User: My target is biogenesis of lysosome-related organelles complex 1 subunit 5 from Elysia, possibly just one domain, and my binder is a 78-residue minibinder.

Target: MIKSLVAAYLLIECKMSHKAENFVIQDYTFEEFQKRLGDLREVAKTILEKIANSDNLPSTKEENYTSCVQNLTDRINLLNEFASHLDKQRKELREKSKDTDDDEKKIEVMEAKSKLKTVEDFLDIIEAERKREDFYRKKATEKYMENYLEITKGKGSDSS

Starting binder: EFFDEYREERRLLAEDEAEDEEEELEVARLVRDDGDDGPSNPEVIADIRFRTRRRRAVRKLFRFFYEWYEEDEALEEL

In silico complex, binder last:
């Protein structure tokens, strides 16, 4: 069972390999994150509707579950990109949050401390969302594997 | 299982908006009660404004994630 799930992950990863290589984050904004994740969620509605309309052939089920796993993987990668951007901001804000005896800079330090708390709150929320997405990706991968094994059922216990 | 937690968070976010409005009114009172052209309590005003900004930002992120809980129901049906 465990080796079969690993094999399913490897098969799906081969189909998605070019997206796993894109981890570069530069001038990333919350608006850009929202748009990209929102677009992925709109595509997911179509995929999930196809899965729910259940007279599908096994090959159609395979396509739909592969698309679902890919969509959830893209959402997880996007969450990780945003978290990486937030980690950079957190490091910068920790330096700006150091206490000062300079009265002219006290308000600036207060702002940096507040922004630091905001970034830390965002990181906690992103991690919770990543765990939720990963839970559903595991469910979709299991459905992919159930269908794959059903297709290969007639081959039974092939040697090797 | 995640669905009930998301519904509760959306309800709490609406209550949180009312708190932001009360804090903005408090800042306005503090600025108005200052008899001079400059604020007399700049650190107090800044603290309130920064706390309100933080609360707004966090609420915006929560709303963004929880707006599509109909999709979550479909994922639960997998």
């Amino acid at each position: 069972m465990i080796k079969s799930l690993v094999a399913a992950y490897l098969l799906i990863e081969c189909k998605m390999s070019h997206k796993a290589e894109n981890f570069v984050i530069q001038d990333y904004t919350f608006e850009e994150f929202q748009k990209r994740l929102g677009d992925l969620r709109e595509v997911a509605k179509t995929i999930l509707e196809k899965i729910a309309n259940s007279d599908n052939l096994p090959s159609t089920k395979e396509e739909n579950y592969t698309s679902c796993v890919q969509n959830l993987t893209d959402r997880i990668n996007l969450l990780n990109e945003f978290a990486s951007h937030l980690d950079k901001q957190r490091k910068e804000l920790r330096e700006k949050s150091k206490d000062t005896d300079d009265d002219e800079k006290k308000i600036e330090v207060m702002e940096a401390k507040s922004k630091l708390k905001t970034v830390e709150d965002f990181l906690d929320i992103i991690e919770a969302e990543r765990k939720r997405e990963d839970f559903y990706r595991k469910k979709a991968t299991e459905k992919y594997m159930e269908n794959y094994l059903e297709i290969t059922k007639g081959k039974g216990s092939d040697s090797s | 299982e995640f669905f009930d937690e998301y519904r509760e968070e959306r309800r709490l976010l609406a209550e949180d908006e009312a708190e932001d409005e009360e804090e903005e009114l408090e800042v306005a009172r503090l600025v108005r009660d200052d008899g001079d052209d400059g604020p007399s309590n700049p650190e107090v005003i800044a603290d309130i404004r920064f706390r309100t900004r933080r609360r707004r930002a966090v609420r915006k992120l929560f709303r963004f994630f929880y707006e599509w809980y109909e999709e979550d129901e479909a994922l639960e049906e997998l």

How does it sit?

Expert: Mainly, its second helix lies along the target's helices. Binder Phe50 meets target Ile107 and Met110, while binder Arg53 and Arg54 form salt bridges with target Glu111 and Asp121. Further along, binder Leu61, Phe64 and Phe65 face a hydrophobic patch including target Phe30, Leu37 and Ile125, and the tail reaches target Leu48 and Tyr136. All structures and outcomes here are computed, not measured. Each mutant is compared with the template, the best design so far.

User: Suppose the binder has Phe65 to Glu and Trp68 to Asp. What happens to binding?

Expert: It would probably weaken sharply. In the template, Phe65 nestles among target Phe33, Leu37, Leu79, Ile125 and Ile126, and Trp68 covers target Gly38 and Arg41. The mutant cannot be placed reliably. Burying a carboxylate in that oily patch is a plausible cause, though the changes come together.

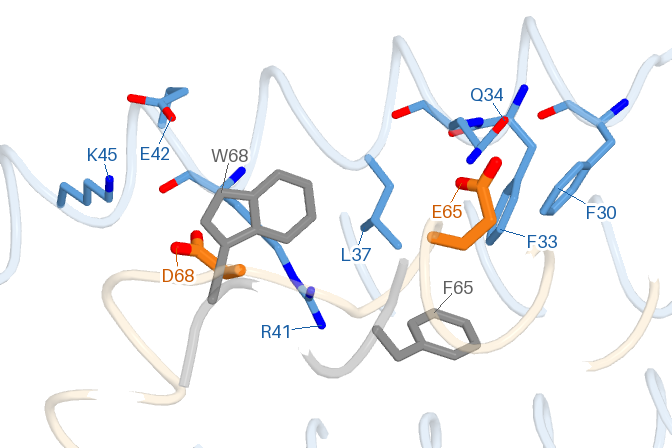
Phe65 to Glu and Trp68 to Asp, overlaid on the earlier pose near target Phe33, Leu37 and Arg41, with old side chains gray, new ones orange and target residues blue. Throughout, dashed lines are the polar contacts of just the one model drawn; the text follows the consensus of the predictions, so the two can differ.

User: Assess whether Trp68 to Gly with Glu76 to Ala damages binding.

Expert: It doesn't; predicted binding improves, and this becomes the template. Gly68 only grazes target Arg41, and Ala76 stays against target Tyr136 without the old hydrogen bond. The binder shifts, bringing its Phe64 against Arg41 and its Asp72 into a salt bridge with target Arg75. Smaller side chains may allow a better fit, but neither change can be credited alone.

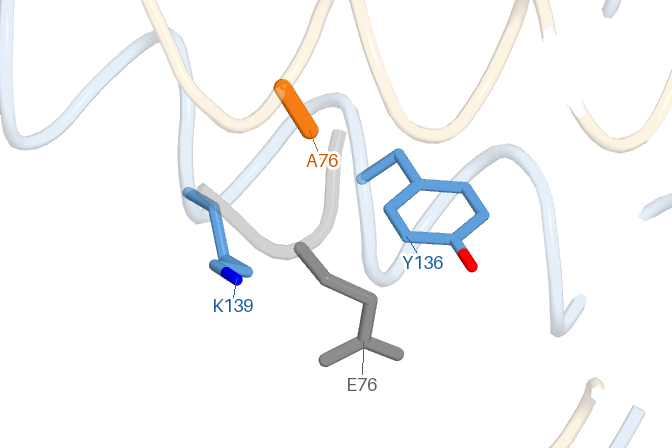
Glu76 to Ala near target Tyr136 and Lys139, with the old binder overlaid on the new pose.

User: Is Glu5 to Asp with Arg53 to Glu expected to increase affinity?

Expert: No; a decrease is expected. Binder position 5 makes no lasting contact either way. Glu53 gives up the salt bridge to target Glu111 and the binder moves, so the charge reversal is the likelier cause.

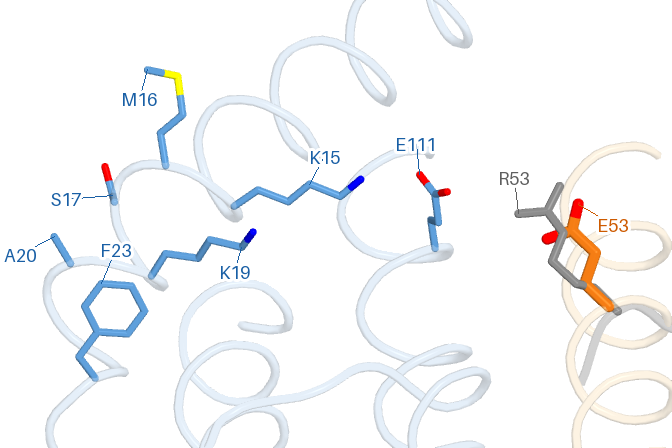
Arg53 to Glu, with target Met16, Ser17 and Glu111.

User: In which direction does Arg53 to Glu with Glu71 to Val push binding?

Expert: Nowhere much, by prediction, so the template stays. The bridge to target Glu111 goes again. Val71 gives up a bridge to target Arg75 but lies against target Ala44 and Lys45. That nonpolar contact may offset the loss at 53.

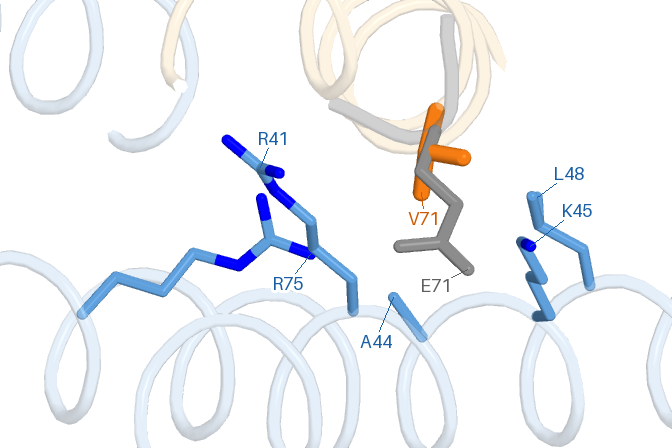
Glu71 to Val, with target Ala44, Lys45 and Arg75.

User: Is binding lost with Phe65 to Tyr and Tyr69 to Leu?

Expert: Yes, predicted binding declines steeply. Leu69 keeps tyrosine's contact with target Arg132, but Tyr65 leaves the hydrophobic patch for target Glu129 and Arg132 as the pose changes. The patch seems not to accommodate even an added hydroxyl.

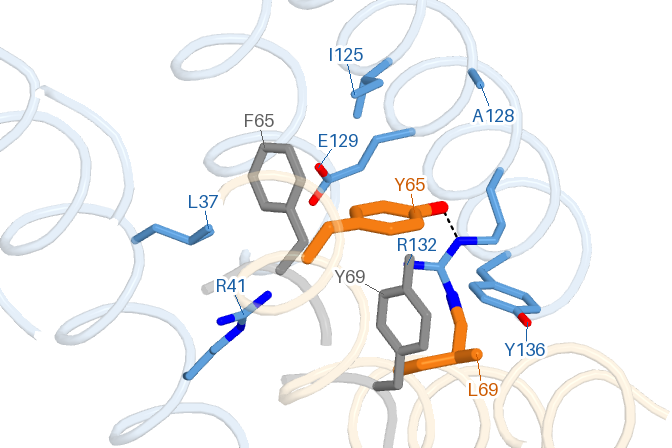
Phe65 to Tyr and Tyr69 to Leu, with target Leu37, Glu129 and Arg132.

User: What would Arg54 to Met with Arg56 to Gln do?

Expert: Binding would probably be far weaker, and no reliable pose emerges. Template Arg54 lies along target Lys117 and Thr118 and pairs with Asp121, whereas Arg56 has no stable partner. Methionine cannot form that salt bridge, which makes position 54 the stronger suspect.

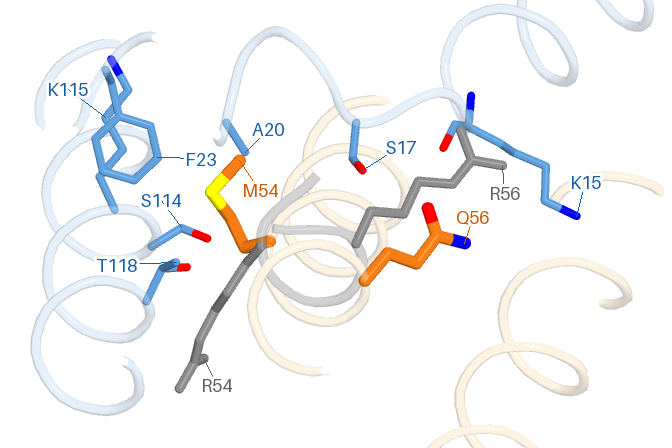
Arg54 to Met and Arg56 to Gln, with target Ser17, Ser114 and Thr118.

User: Assess whether Glu8 to Ile with Lys60 to Val damages binding.

Expert: It doesn't; predicted binding is stable, and the template stays. Binder position 8 remains out of steady contact. Val60 touches target Phe30 as lysine does, suggesting that this contact needs no charge.

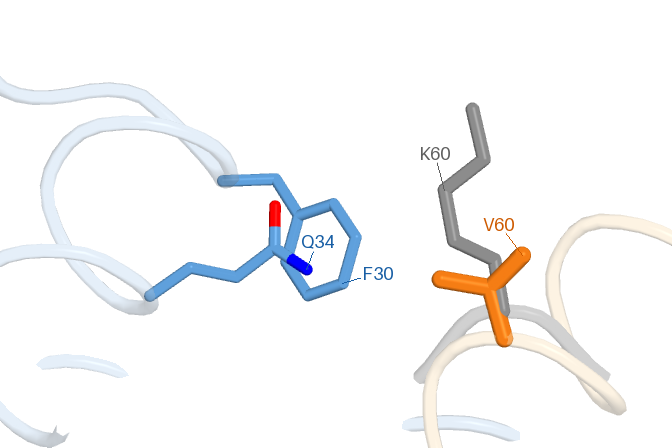
Lys60 to Val, with target Phe30 and Gln34.

User: Should Asp16 to His with Arg56 to Lys increase affinity?

Expert: No; little change is expected, so neither is kept. Neither position holds a lasting target contact before or after, and lysine preserves the charge at 56.

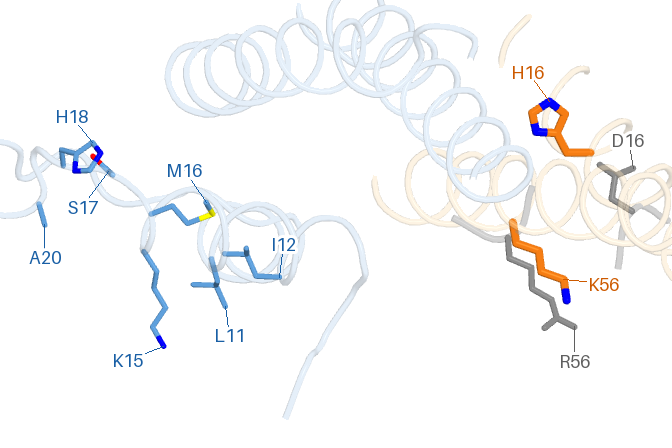
Arg56 to Lys and Asp16 to His, with target Lys15, Met16 and His18.

User: Which way does Phe62 to Ile with Phe65 to Lys push binding?

Expert: Far downward, in the prediction. Ile62 gains a contact with target Ile125, but Lys65 abandons the hydrophobic patch to pair with target Glu129, and the binder shifts. A salt bridge apparently cannot replace the buried ring.

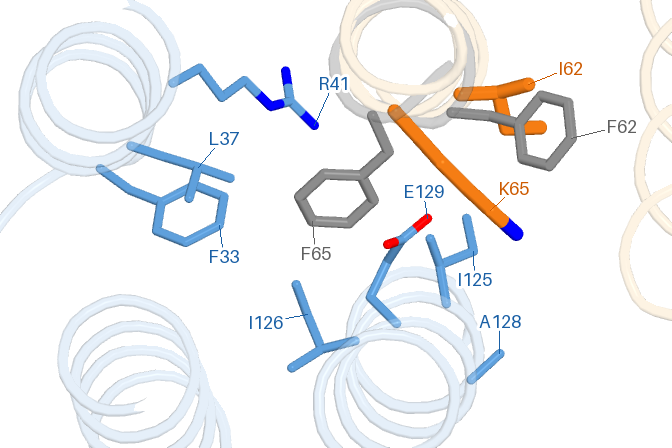
Phe65 to Lys and Phe62 to Ile, with target Leu37, Ile125 and Glu129.

User: Is binding lost with Val58 to Arg and Leu61 to Phe?

Expert: Yes, modelled binding declines. Arg58 stays by target Asp121 but loses valine's contact with Phe122. Phe61 keeps leucine's partners and also reaches target Phe82 and Ile126, yet binder Lys60 and Phe64 lose contacts as the pose moves. The added bulk may displace the helix.

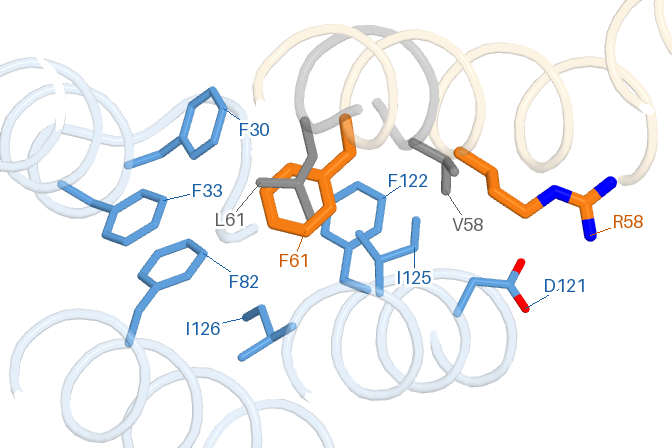
Leu61 to Phe and Val58 to Arg, with target Phe82, Asp121 and Phe122.

User: Suppose Arg53 to Gln and Arg56 to Ser are introduced. What happens?

Expert: Binding would probably weaken. Position 56 has no steady contact to lose, but Gln53 drops the bridge to target Glu111 and the binder shifts. This suggests that the positive charge at 53 is useful, beyond merely avoiding repulsion.

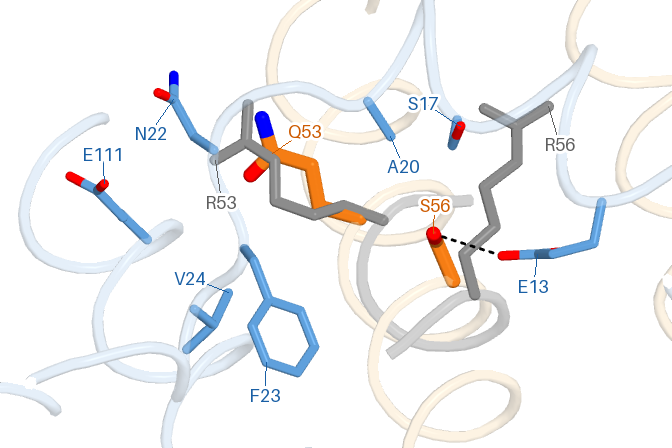
Arg53 to Gln and Arg56 to Ser, with target Ser17, Phe23 and Glu111.

User: Assess whether Pro42 to Leu with Glu71 to Val damages binding.

Expert: It doesn't; computed binding improves, making this the template. Leu42, like proline, only brushes target Ile107. Val71 trades the bridge to target Arg75 for contact with Ala44, Lys45 and Leu48, and the shifted pose brings binder Leu75 against target Ile47. Valine seems suited to this largely nonpolar surface, though replacing proline could also help the helix.

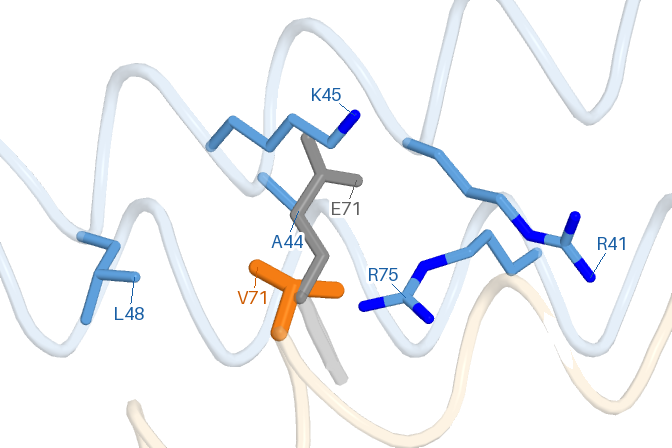
Glu71 to Val, with target Ala44, Lys45 and Leu48.

User: Is Phe62 to Tyr with Glu67 to Ala expected to increase affinity?

Expert: No; no real change is expected, and the template stays. Tyr62 picks up target Ile125, while position 67 only skims target Arg41 either way. Both appear peripheral.

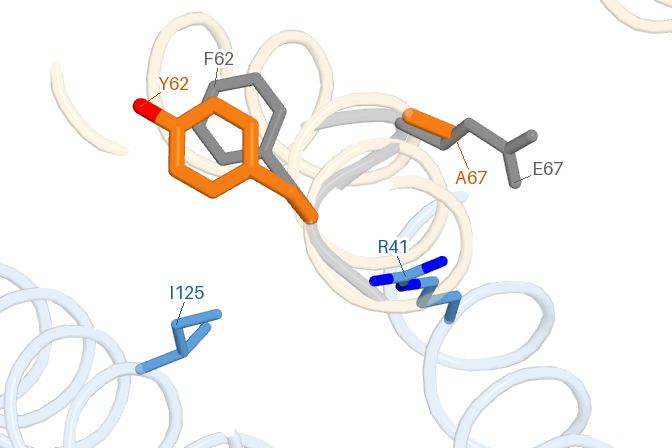
Glu67 to Ala and Phe62 to Tyr, with target Arg41 and Ile125.

User: In which direction does Val71 to Asp with Asp72 to Val push binding?

Expert: Steeply downward, by prediction. Asp71 has little hold on the surface valine covers. Val72 touches target Glu133 and Tyr136 but forfeits salt bridges to Arg75 and Arg132. The swap probably mismatches both sites.

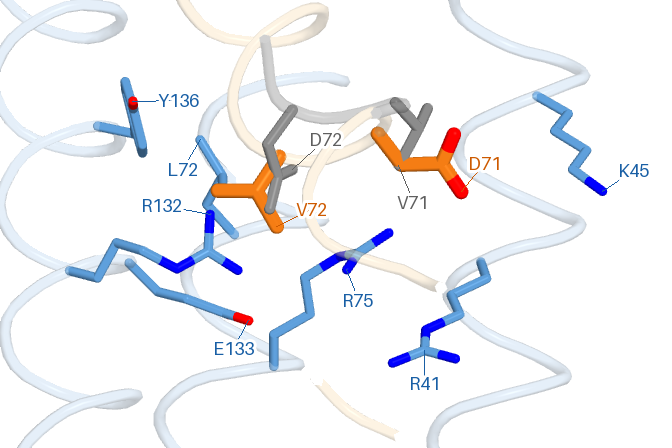
Asp72 to Val and Val71 to Asp, with target Lys45, Arg75 and Arg132.

User: Is binding lost with Glu43 to Arg and Glu67 to Val?

Expert: Yes, predicted binding declines. Template Glu43 pairs with target Lys106 and lies against Ile107 and Met110. Arg43 finds target Asp103 instead, but loses that packing and sits near the like-charged Lys106. Position 67 remains marginal, so 43 is the likelier cause.

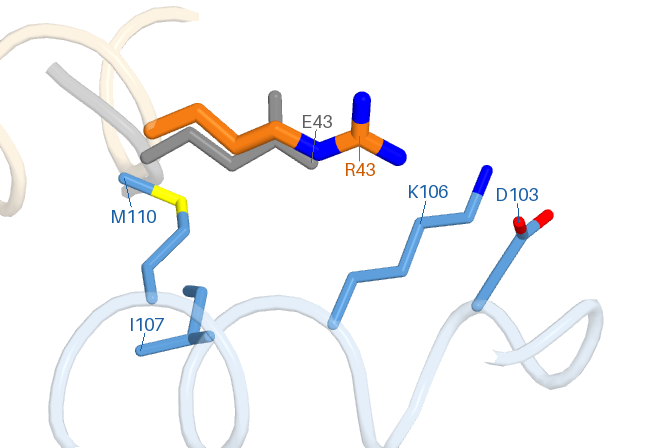
Glu43 to Arg, with target Asp103, Lys106 and Met110.

User: What would happen with Arg53 to Glu and Ala74 to Lys?

Expert: Binding would probably weaken. Lys74 keeps alanine's contact with target Leu48, while Glu53 loses target His18 and the Glu111 bridge, and the pose shifts. Val71 is already in the template, so it offers no fresh compensation.

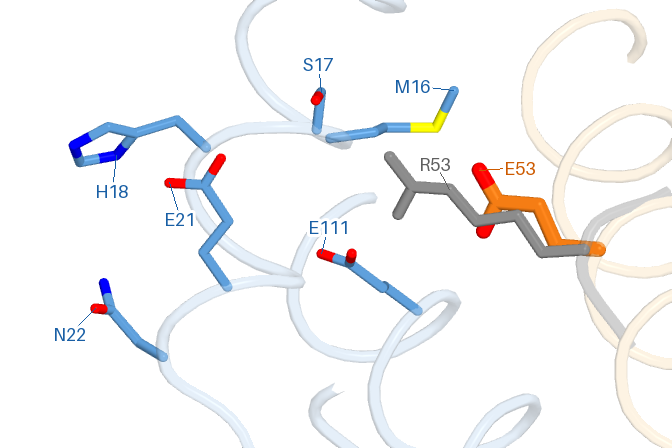
Arg53 to Glu, with target Met16, His18 and Glu111.

User: Assess whether Glu5 to Asp with Tyr69 to Pro damages binding.

Expert: It does; predicted binding suffers badly. Position 5 again makes no lasting contact. Pro69 loses tyrosine's contact with target Arg132, and binder Lys60, Val71 and Ala76 also lose contacts. Proline lacks a backbone NH and probably distorts the helix.

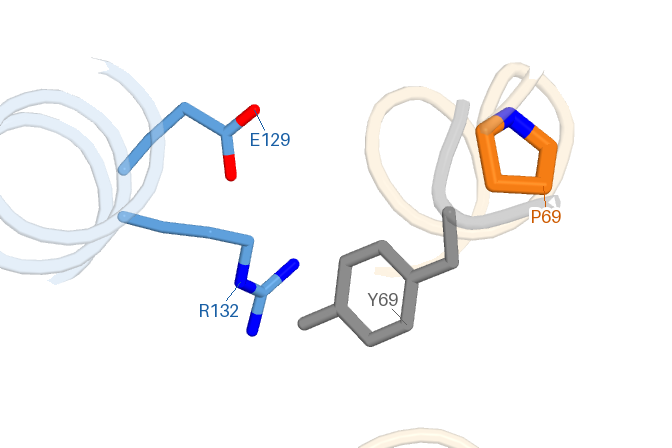
Tyr69 to Pro, with target Glu129 and Arg132.

User: Is Ala57 to Met with Leu78 to Ile expected to increase affinity?

Expert: No; a decrease is expected. Met57 keeps target Phe122 and adds Glu21 and Phe30. Ile78 keeps target Ile51 but trades Leu48 and Ala52 for Cys68 and a backbone hydrogen bond to Lys143. Binder Val71 slips off target Ala44 and Leu48, so either change may disturb the helix's seating.

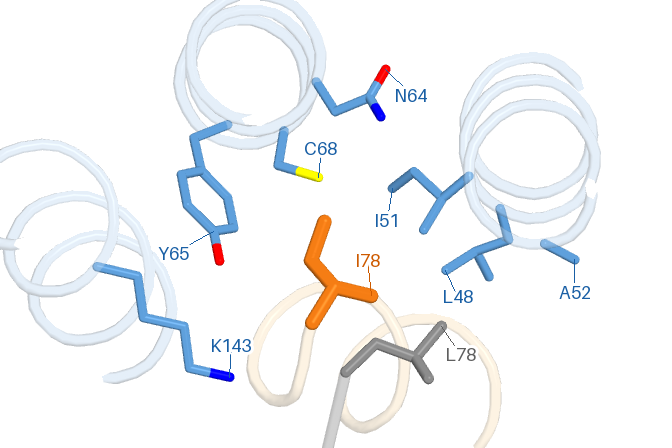
Leu78 to Ile, with target Leu48, Ile51, Cys68 and Lys143.

User: Which design comes out best, and what does this target want?

Expert: The best carries Pro42 to Leu, Trp68 to Gly, Glu71 to Val and Glu76 to Ala. It is predicted to bind far better than the start, with a confidently modelled interface.

Final binder: EFFDEYREERRLLAEDEAEDEEEELEVARLVRDDGDDGPSNLEVIADIRFRTRRRRAVRKLFRFFYEGYEVDEALAEL

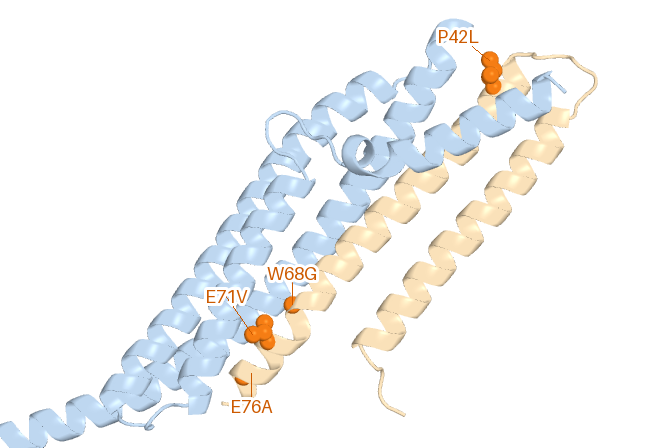
The whole final complex, with the target pale blue, the binder pale orange and side chains that differ from the start as orange spheres.

The predictions favor an unbroken second helix with a hydrophobic center: Phe65 in the patch around target Phe33, Leu37 and Ile125, alongside modestly sized Ala57, Val58 and Leu61. They favor complementary charges on either side, with binder Glu43, Arg53, Arg54 and Asp72 facing target Lys106, Glu111, Asp121 and the Arg75 and Arg132 pair, respectively. Toward the tail, they favor small residues at 68 and 76, and nonpolar Val71 and Leu78 against target Leu48. Binder positions 8, 16, 60, 62 and 67 appear tolerant.

They disfavor a charge or hydroxyl at 65, proline at 69, extra bulk at the center, swapping 71 and 72, and generally removing or reversing those paired charges. Since the changes come in pairs, each preference remains an inference.